Side-chain changes in a nanobody against a sigma-70 domain

A helical surface that mixes hydrophobic, polar and charged side chains poses a chemical problem: a binder must cover the greasy parts without stripping water from charges it cannot pair. The target here was such a surface, on an RNA polymerase sigma-70 domain-containing protein from Pseudomonadota. Every structure and outcome below was computed, and none was measured.

Target sequence: MNSLTLANLCPNRDLNAYIAAVYQMPMLSKEEEKQLAEDLFQKGDLESAQKLVLAHLRVVVSVSRQYLSYGLSQADIIQEGNVGLMKAVRRFDPANGARLFSFAIHWIKAEIHEFILRNWKIVKVATTKAQRKLFLTYDL

Starting nanobody: QVQLQESGGGLVQPGGSLRLSCAASGDTDDIFEVGWYRQSPGKQRELVATILPDGGTDHVYSVKGRFTISRENAKNAWYLQMNSLKPEDTGVYYCHAKGYYRGQSWGQGTQVTVSS

Predicted structure:
Amino acid sequence: MNSLTLANLCPNRDLNAYIAAVYQMPMLSKEEEKQLAEDLFQKGDLESAQKLVLAHLRVVVSVSRQYLSYGLSQADIIQEGNVGLMKAVRRFDPANGARLFSFAIHWIKAEIHEFILRNWKIVKVATTKAQRKLFLTYDL
Amino acid sequence: QVQLQESGGGLVQPGGSLRLSCAASGDTDDIFEVGWYRQSPGKQRELVATILPDGGTDHVYSVKGRFTISRENAKNAWYLQMNSLKPEDTGVYYCHAKGYYRGQSWGQGTQVTVSS
Repeated sequence: MNSLTLANLCPNRDLNAYIAAVYQMPMLSKEEEKQLAEDLFQKGDLESAQKLVLAHLRVVVSVSRQYLSYGLSQADIIQEGNVGLMKAVRRFDPANGARLFSFAIHWIKAEIHEFILRNWKIVKVATTKAQRKLFLTYDL
Repeated sequence: QVQLQESGGGLVQPGGSLRLSCAASGDTDDIFEVGWYRQSPGKQRELVATILPDGGTDHVYSVKGRFTISRENAKNAWYLQMNSLKPEDTGVYYCHAKGYYRGQSWGQGTQVTVSS
């Protein structure tokens, strides 16, 4: 019985188990991705959306590693990135010819950046403005 | 099937620099992530740096500020610029390509030796 659904995956529960499960999910060929994206885009098929999201959770894990130096938990960064992935999946037009992972990276980073900025003030009780400015400049 | 070939290793004095190159051929359209790994004698292979298709990079703490992963402009070639080399950087450096659609590939490795 496959129990790997969006509801069952929680990086905050056990990050290493989450990452392992994510990398065990089926990858999508270009043809499979296009078909699922067309079903979602044309019919609003939620099962297709779920399959697209599950197959791309590994992209969020990879992107999250770029943000570990900010003192925020990787599990929280991943959860925010997953929101970006879900937004990207909803907005992806398969007619553009681009692969979903290339489109999704921008949405994933946007959510992670917003999360870091919201939490920078909370974590920054001990961090200078110069360090924050350098961070924002370097990531752009 | 992606084939990777590294070059640029060698013997260098502490404080010196090397530039490693990795060239990919074959089915390269789905390369999602390229990384450099290293294996010191008696240790497991460890990540050094990664780069994503949009140019975003990540470097492990021990090399941050000294090593830089980069990509040749829209080519299937990647580099690891290694500056301020230390004896603990000695090891075999491997290029690794992870394709989104199935499979990952490793190069054969290139030896980097930092000794006086």

Residues are numbered sequentially along each chain, with no antibody numbering scheme. Each mutant was made from, and compared with, the best design so far, called the parent.

Mutant 1. For predicted binding, P53T in CDR2 was detrimental. Threonine freed the backbone from proline's ring and added a hydroxyl, but neither design could be placed reliably on the target, so no contacts explained the loss. Proline stayed.

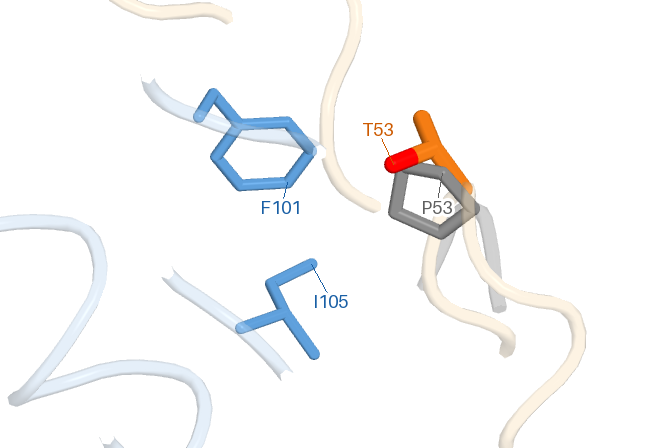
P53T near target F101 and I105, with the old side chain in gray, the new one in orange and target residues in blue. Each close-up shows one of several predicted models, with close polar atoms joined by dashes; only those that persist from model to model count as bonds in the text.

Mutant 2. Y100L in CDR3 improved modelled binding and became the parent. The tyrosine design had no dependable placement, whereas leucine settled against target H56, R58 and F101. A compact hydrophobic side chain plausibly fitted well among two rings and the carbon stem of an arginine.

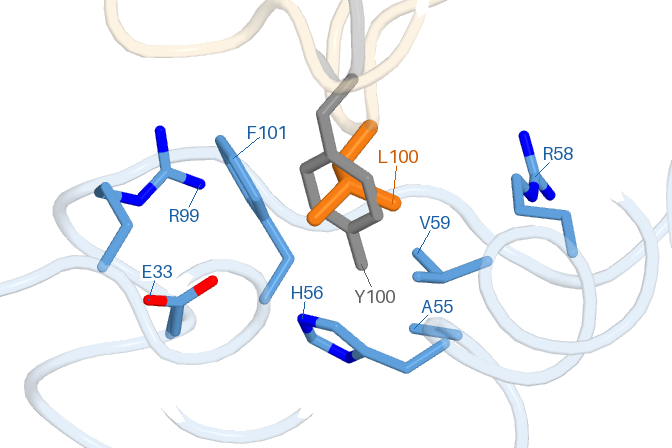
Y100L with target H56, R58, F101 and their neighbors.

Mutant 3. P53D came out far ahead of the parent in the prediction and was kept. Proline had rested on target F101 and I105. Aspartate gave up I105, held on to F101 and hydrogen-bonded to target S102, while binder L52 gained contact with target Q66. The short carboxylate probably suited a hydroxyl at the edge of a hydrophobic patch. Threonine had been tried on a different parent, so the two were not directly comparable.

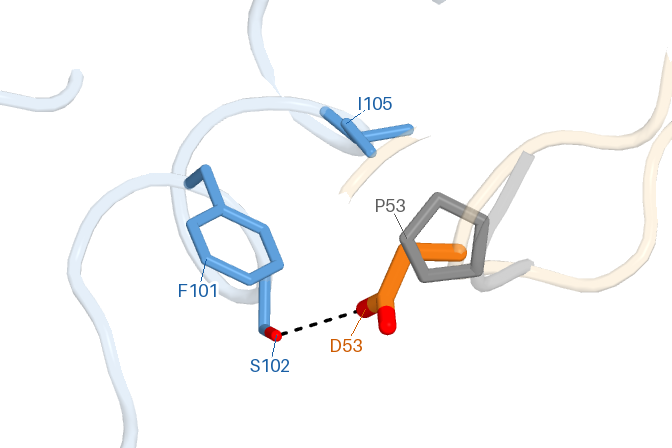
P53D with target F101, S102 and I105.

Mutant 4. The computed effect of Y101N in CDR3 was that binding got neither stronger nor weaker. Tyrosine had lain along target M27, L28 and S29. Asparagine reached only S29, and binder L100 lost target R58. These contacts apparently contributed little in this parent, which kept its tyrosine.

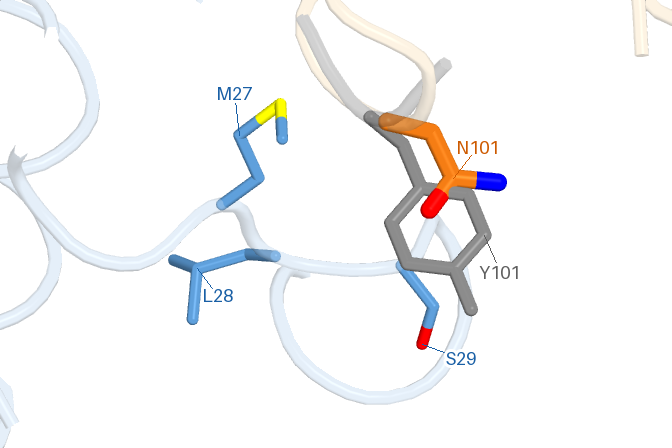
Y101N with target M27, L28 and S29.

Mutant 5. F32Y in CDR1 was expected to improve binding and was carried forward. Tyrosine preserved phenylalanine's contacts with target R58, V59 and F101 and added S62. Elsewhere, binder Y101 left target L28, met K30 and E33, and hydrogen-bonded to that glutamate, while binder D30 lost its salt bridge to target R99. One added hydroxyl thus rearranged several contacts, and the gain could not be assigned to any one of them.

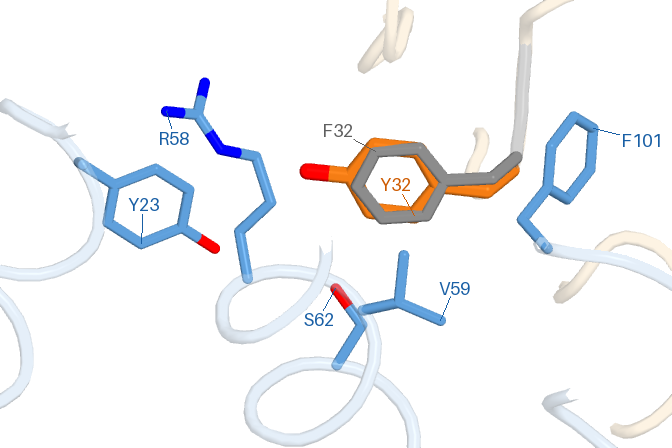
F32Y with target Y23, R58, V59, S62 and F101.

Mutant 6. For predicted binding, D30S in CDR1 was strongly detrimental, and aspartate stayed. It had only grazed target F101, and serine likewise only brushed R99 and F101. Binder Y101 lost its packing and hydrogen bond with target E33. The local contacts explained little, though the aspartate may have shaped the loop or complemented nearby positive charge.

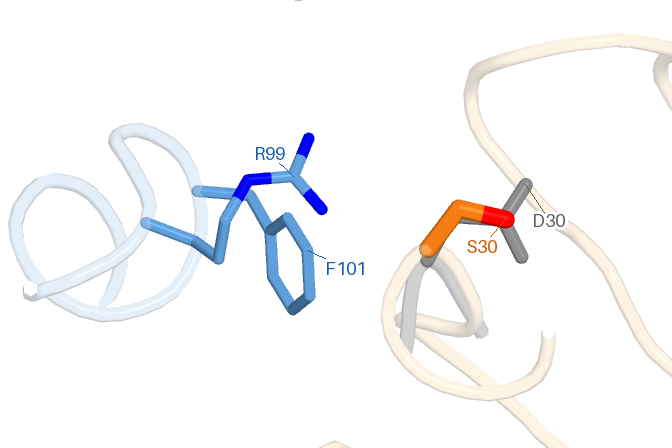
D30S with target R99 and F101.

Mutant 7. L52F in CDR2 greatly impaired modelled binding and was dropped. Leucine had nestled against target S62, V63 and Q66, whereas phenylalanine missed V63. Binder G56 also lost its backbone hydrogen bond to target Q66, although binder L100 picked up target V59. The larger, flat ring probably kept CDR2 from seating closely.

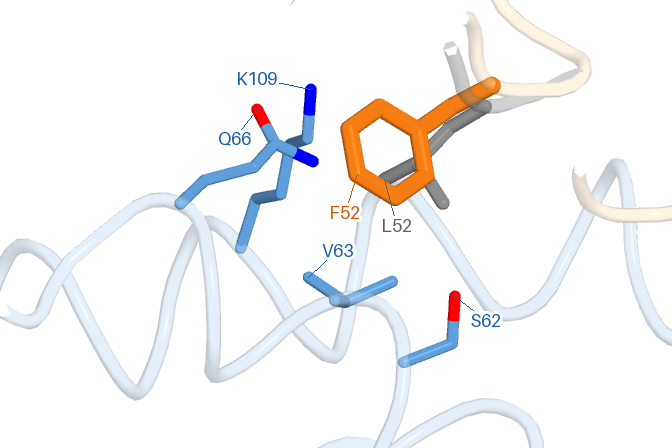
L52F with target S62, V63, Q66 and K109.

Mutant 8. Y32S in CDR1 came out far behind the parent in the prediction. Tyrosine had spanned target R58, V59, S62 and F101, and with serine no reliable complex emerged. A hydroxyl without a ring to carry it was apparently not enough, so tyrosine remained.

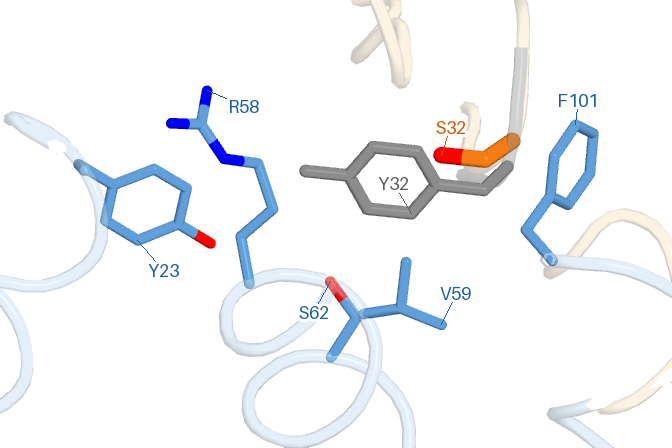
Y32S laid onto the parent's pose, with target R58, V59, S62 and F101.

Mutant 9. The computed effect of Y32G was much weaker binding, and it was discarded. Glycine removed the side chain that had covered those same target residues, and the placement again became uncertain. Since phenylalanine had supported a defined complex, aromatic bulk looked like the main need here, with the hydroxyl a refinement.

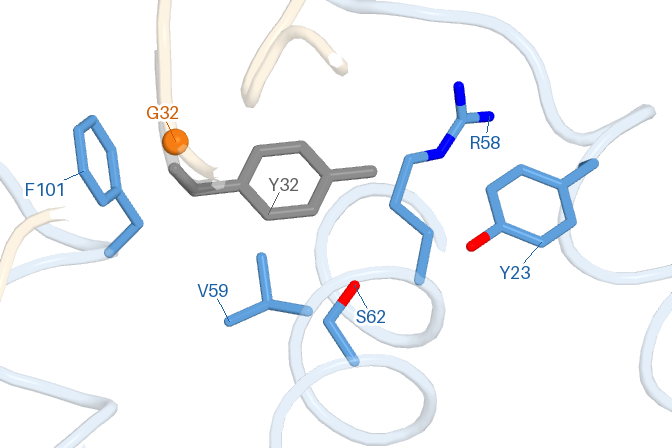
Y32G laid onto the parent's pose, with target R58, V59, S62 and F101.

Mutant 10. Y101F in CDR3 was expected to weaken binding sharply and was not kept. Tyrosine had lain against target S29, K30 and E33, hydrogen-bonding to the glutamate. Deleting just its hydroxyl left no trustworthy pose, suggesting that this charged patch favored a polar tip. The tolerated asparagine was also polar, though it was tested before F32Y rearranged these contacts.

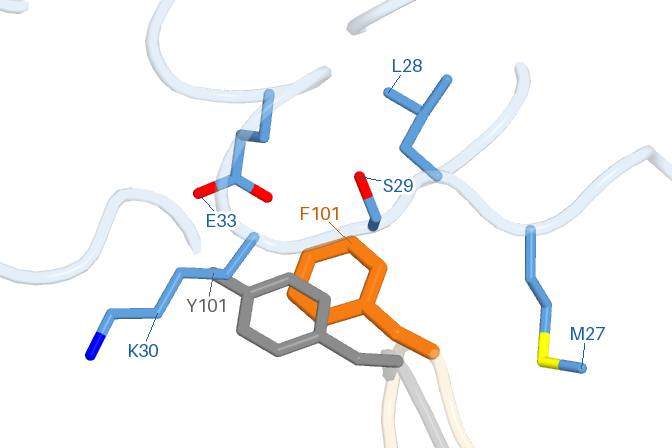
Y101F laid onto the parent's pose, with target S29, K30 and E33.

Mutant 11. For predicted binding, L100F in CDR3 was highly detrimental, so leucine stayed. The nanobody adopted a different pose. In place of leucine's contacts with target H56, R58 and F101, phenylalanine met S62, V63, Q66 and I105, with a backbone hydrogen bond to S62. Together with the original tyrosine, this suggested that an aromatic ring fitted leucine's niche poorly.

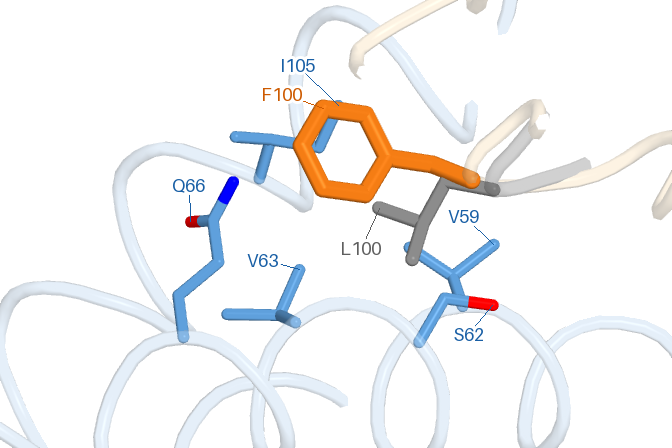
L100F with the parent laid onto the new pose, showing target V59, S62, V63, Q66 and I105.

Mutant 12. D29Y in CDR1 severely impaired modelled binding and was set aside. Aspartate had formed a salt bridge with target K30 and a backbone hydrogen bond to target R99. With tyrosine, the complex could not be modelled with confidence. Lost charge pairing, added bulk or both could have been responsible.

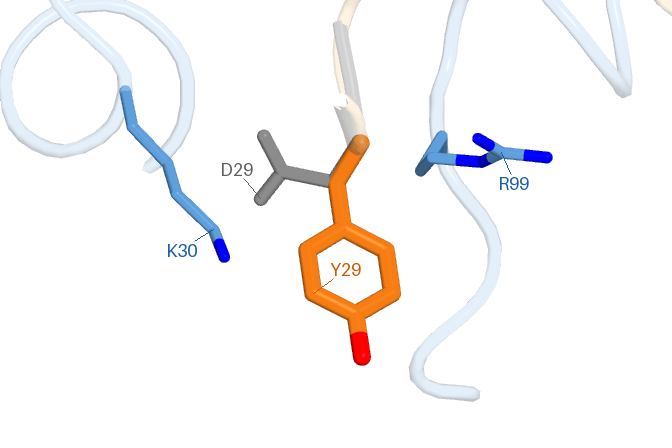
D29Y laid onto the parent's pose, with target K30 and R99.

Mutant 13. Y101T in CDR3 came out far behind the parent in the prediction, and tyrosine remained. No dependable binding mode replaced the one in which it met target S29, K30 and E33. Threonine offered a hydroxyl, but presumably on too short a side chain to span that patch.

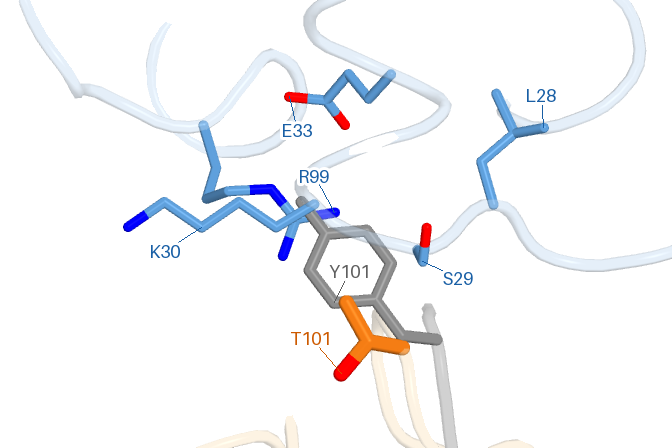
Y101T with target L28, S29, K30, E33 and R99.

Mutant 14. The computed effect of Y101L was far weaker binding, and it too was dropped. Leucine offered nothing polar to target K30 and E33, and the pose became unreliable. In this parent, ring and hydroxyl seemed to be needed together.

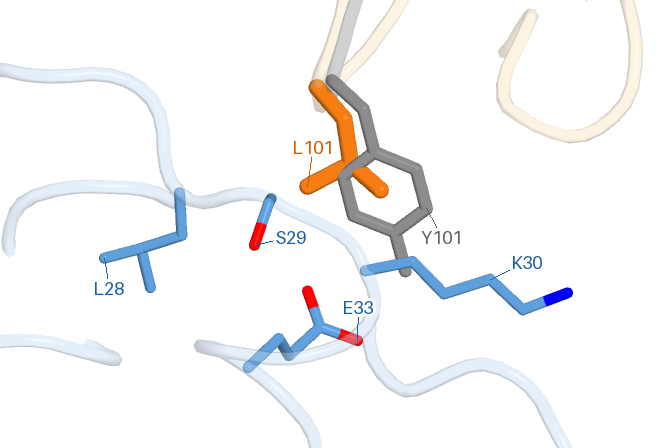
Y101L laid onto the parent's pose, with target S29, K30 and E33.

Mutant 15. E33R, in the binder's CDR1, was expected to weaken binding greatly and was rejected. Glutamate had hydrogen-bonded to target S62, while arginine gave no credible placement. The charge reversal probably put a long cation too close to target R65, besides removing a hydrogen-bond acceptor.

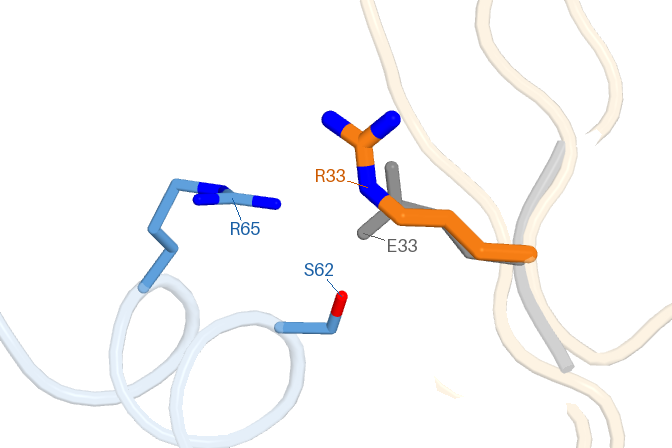
Binder E33R laid onto the parent's pose, with target S62 and R65.

Mutant 16. For predicted binding, G56E in CDR2 was detrimental, and glycine stayed. Glutamate retained the backbone hydrogen bond to target Q66, added packing against it and formed a salt bridge with target K109. These gains did not explain the decline. The loop may have needed a backbone shape that glycine adopts most easily.

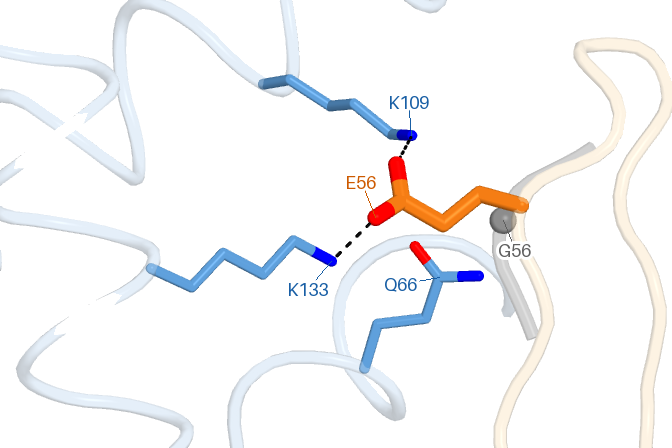
G56E with target Q66, K109 and K133.

Mutant 17. L100M in CDR3 left modelled binding about where it was, so the parent stood. Methionine kept target H56 and F101 but not R58, and a flexible aliphatic chain seemed a fair substitute for leucine. Binder Y101 also lost its packing and hydrogen bond with target E33 at no evident cost. That bond alone was therefore unlikely to explain the losses with D30S or the replacements of Y101.

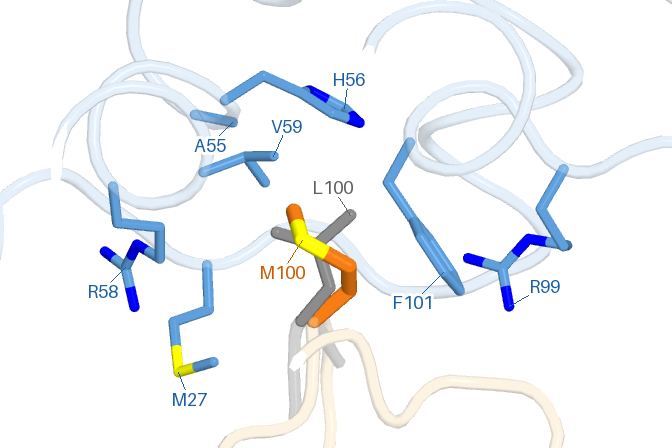
L100M with target H56, R58, F101 and their neighbors.

The best design overall was mutant 5, carrying F32Y+P53D+Y100L. It had a confidently modelled interface and was predicted to bind far better than the start.

Final nanobody: QVQLQESGGGLVQPGGSLRLSCAASGDTDDIYEVGWYRQSPGKQRELVATILDDGGTDHVYSVKGRFTISRENAKNAWYLQMNSLKPEDTGVYYCHAKGLYRGQSWGQGTQVTVSS

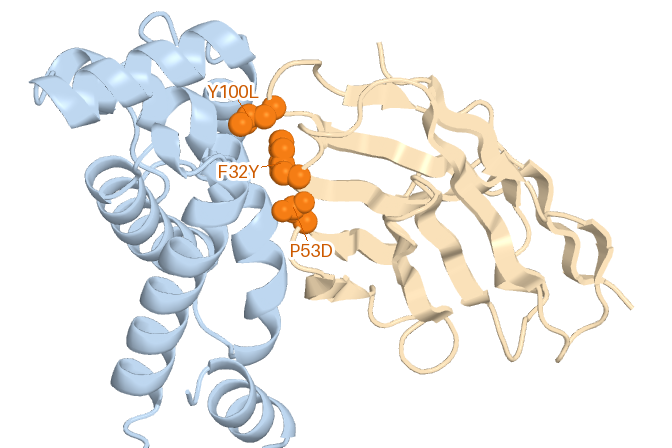
The whole final complex, with the target in pale blue, the binder in pale orange and side chains that differ from the start as orange spheres.

The predictions favored a hydrophobic center ringed by polar partners. The center called for an aromatic at binder position 32, preferably tyrosine, over target R58, V59, S62 and F101. It also favored leucine or methionine at 100 against target H56 and F101, and leucine at 52 against target S62, V63 and Q66.

Around that center, the models preferred binder D29 opposite target K30, binder E33 at target S62, binder D53 at target S102, and binder Y101 along target S29, K30 and E33. They also favored keeping binder D30 and G56, for less clear reasons. Binder D54 paired with target K109, binder D58 touched target Q66 and binder K98 hydrogen-bonded to target Y23, but none of these was varied.

The predictions argued against aromatics at binder positions 52 and 100, small residues at 32, and short or purely hydrophobic replacements at 101 once Y32 was present. They also disfavored giving up the acids at 29, 30 and 33, or trading the glycine at 56 for an extra salt bridge.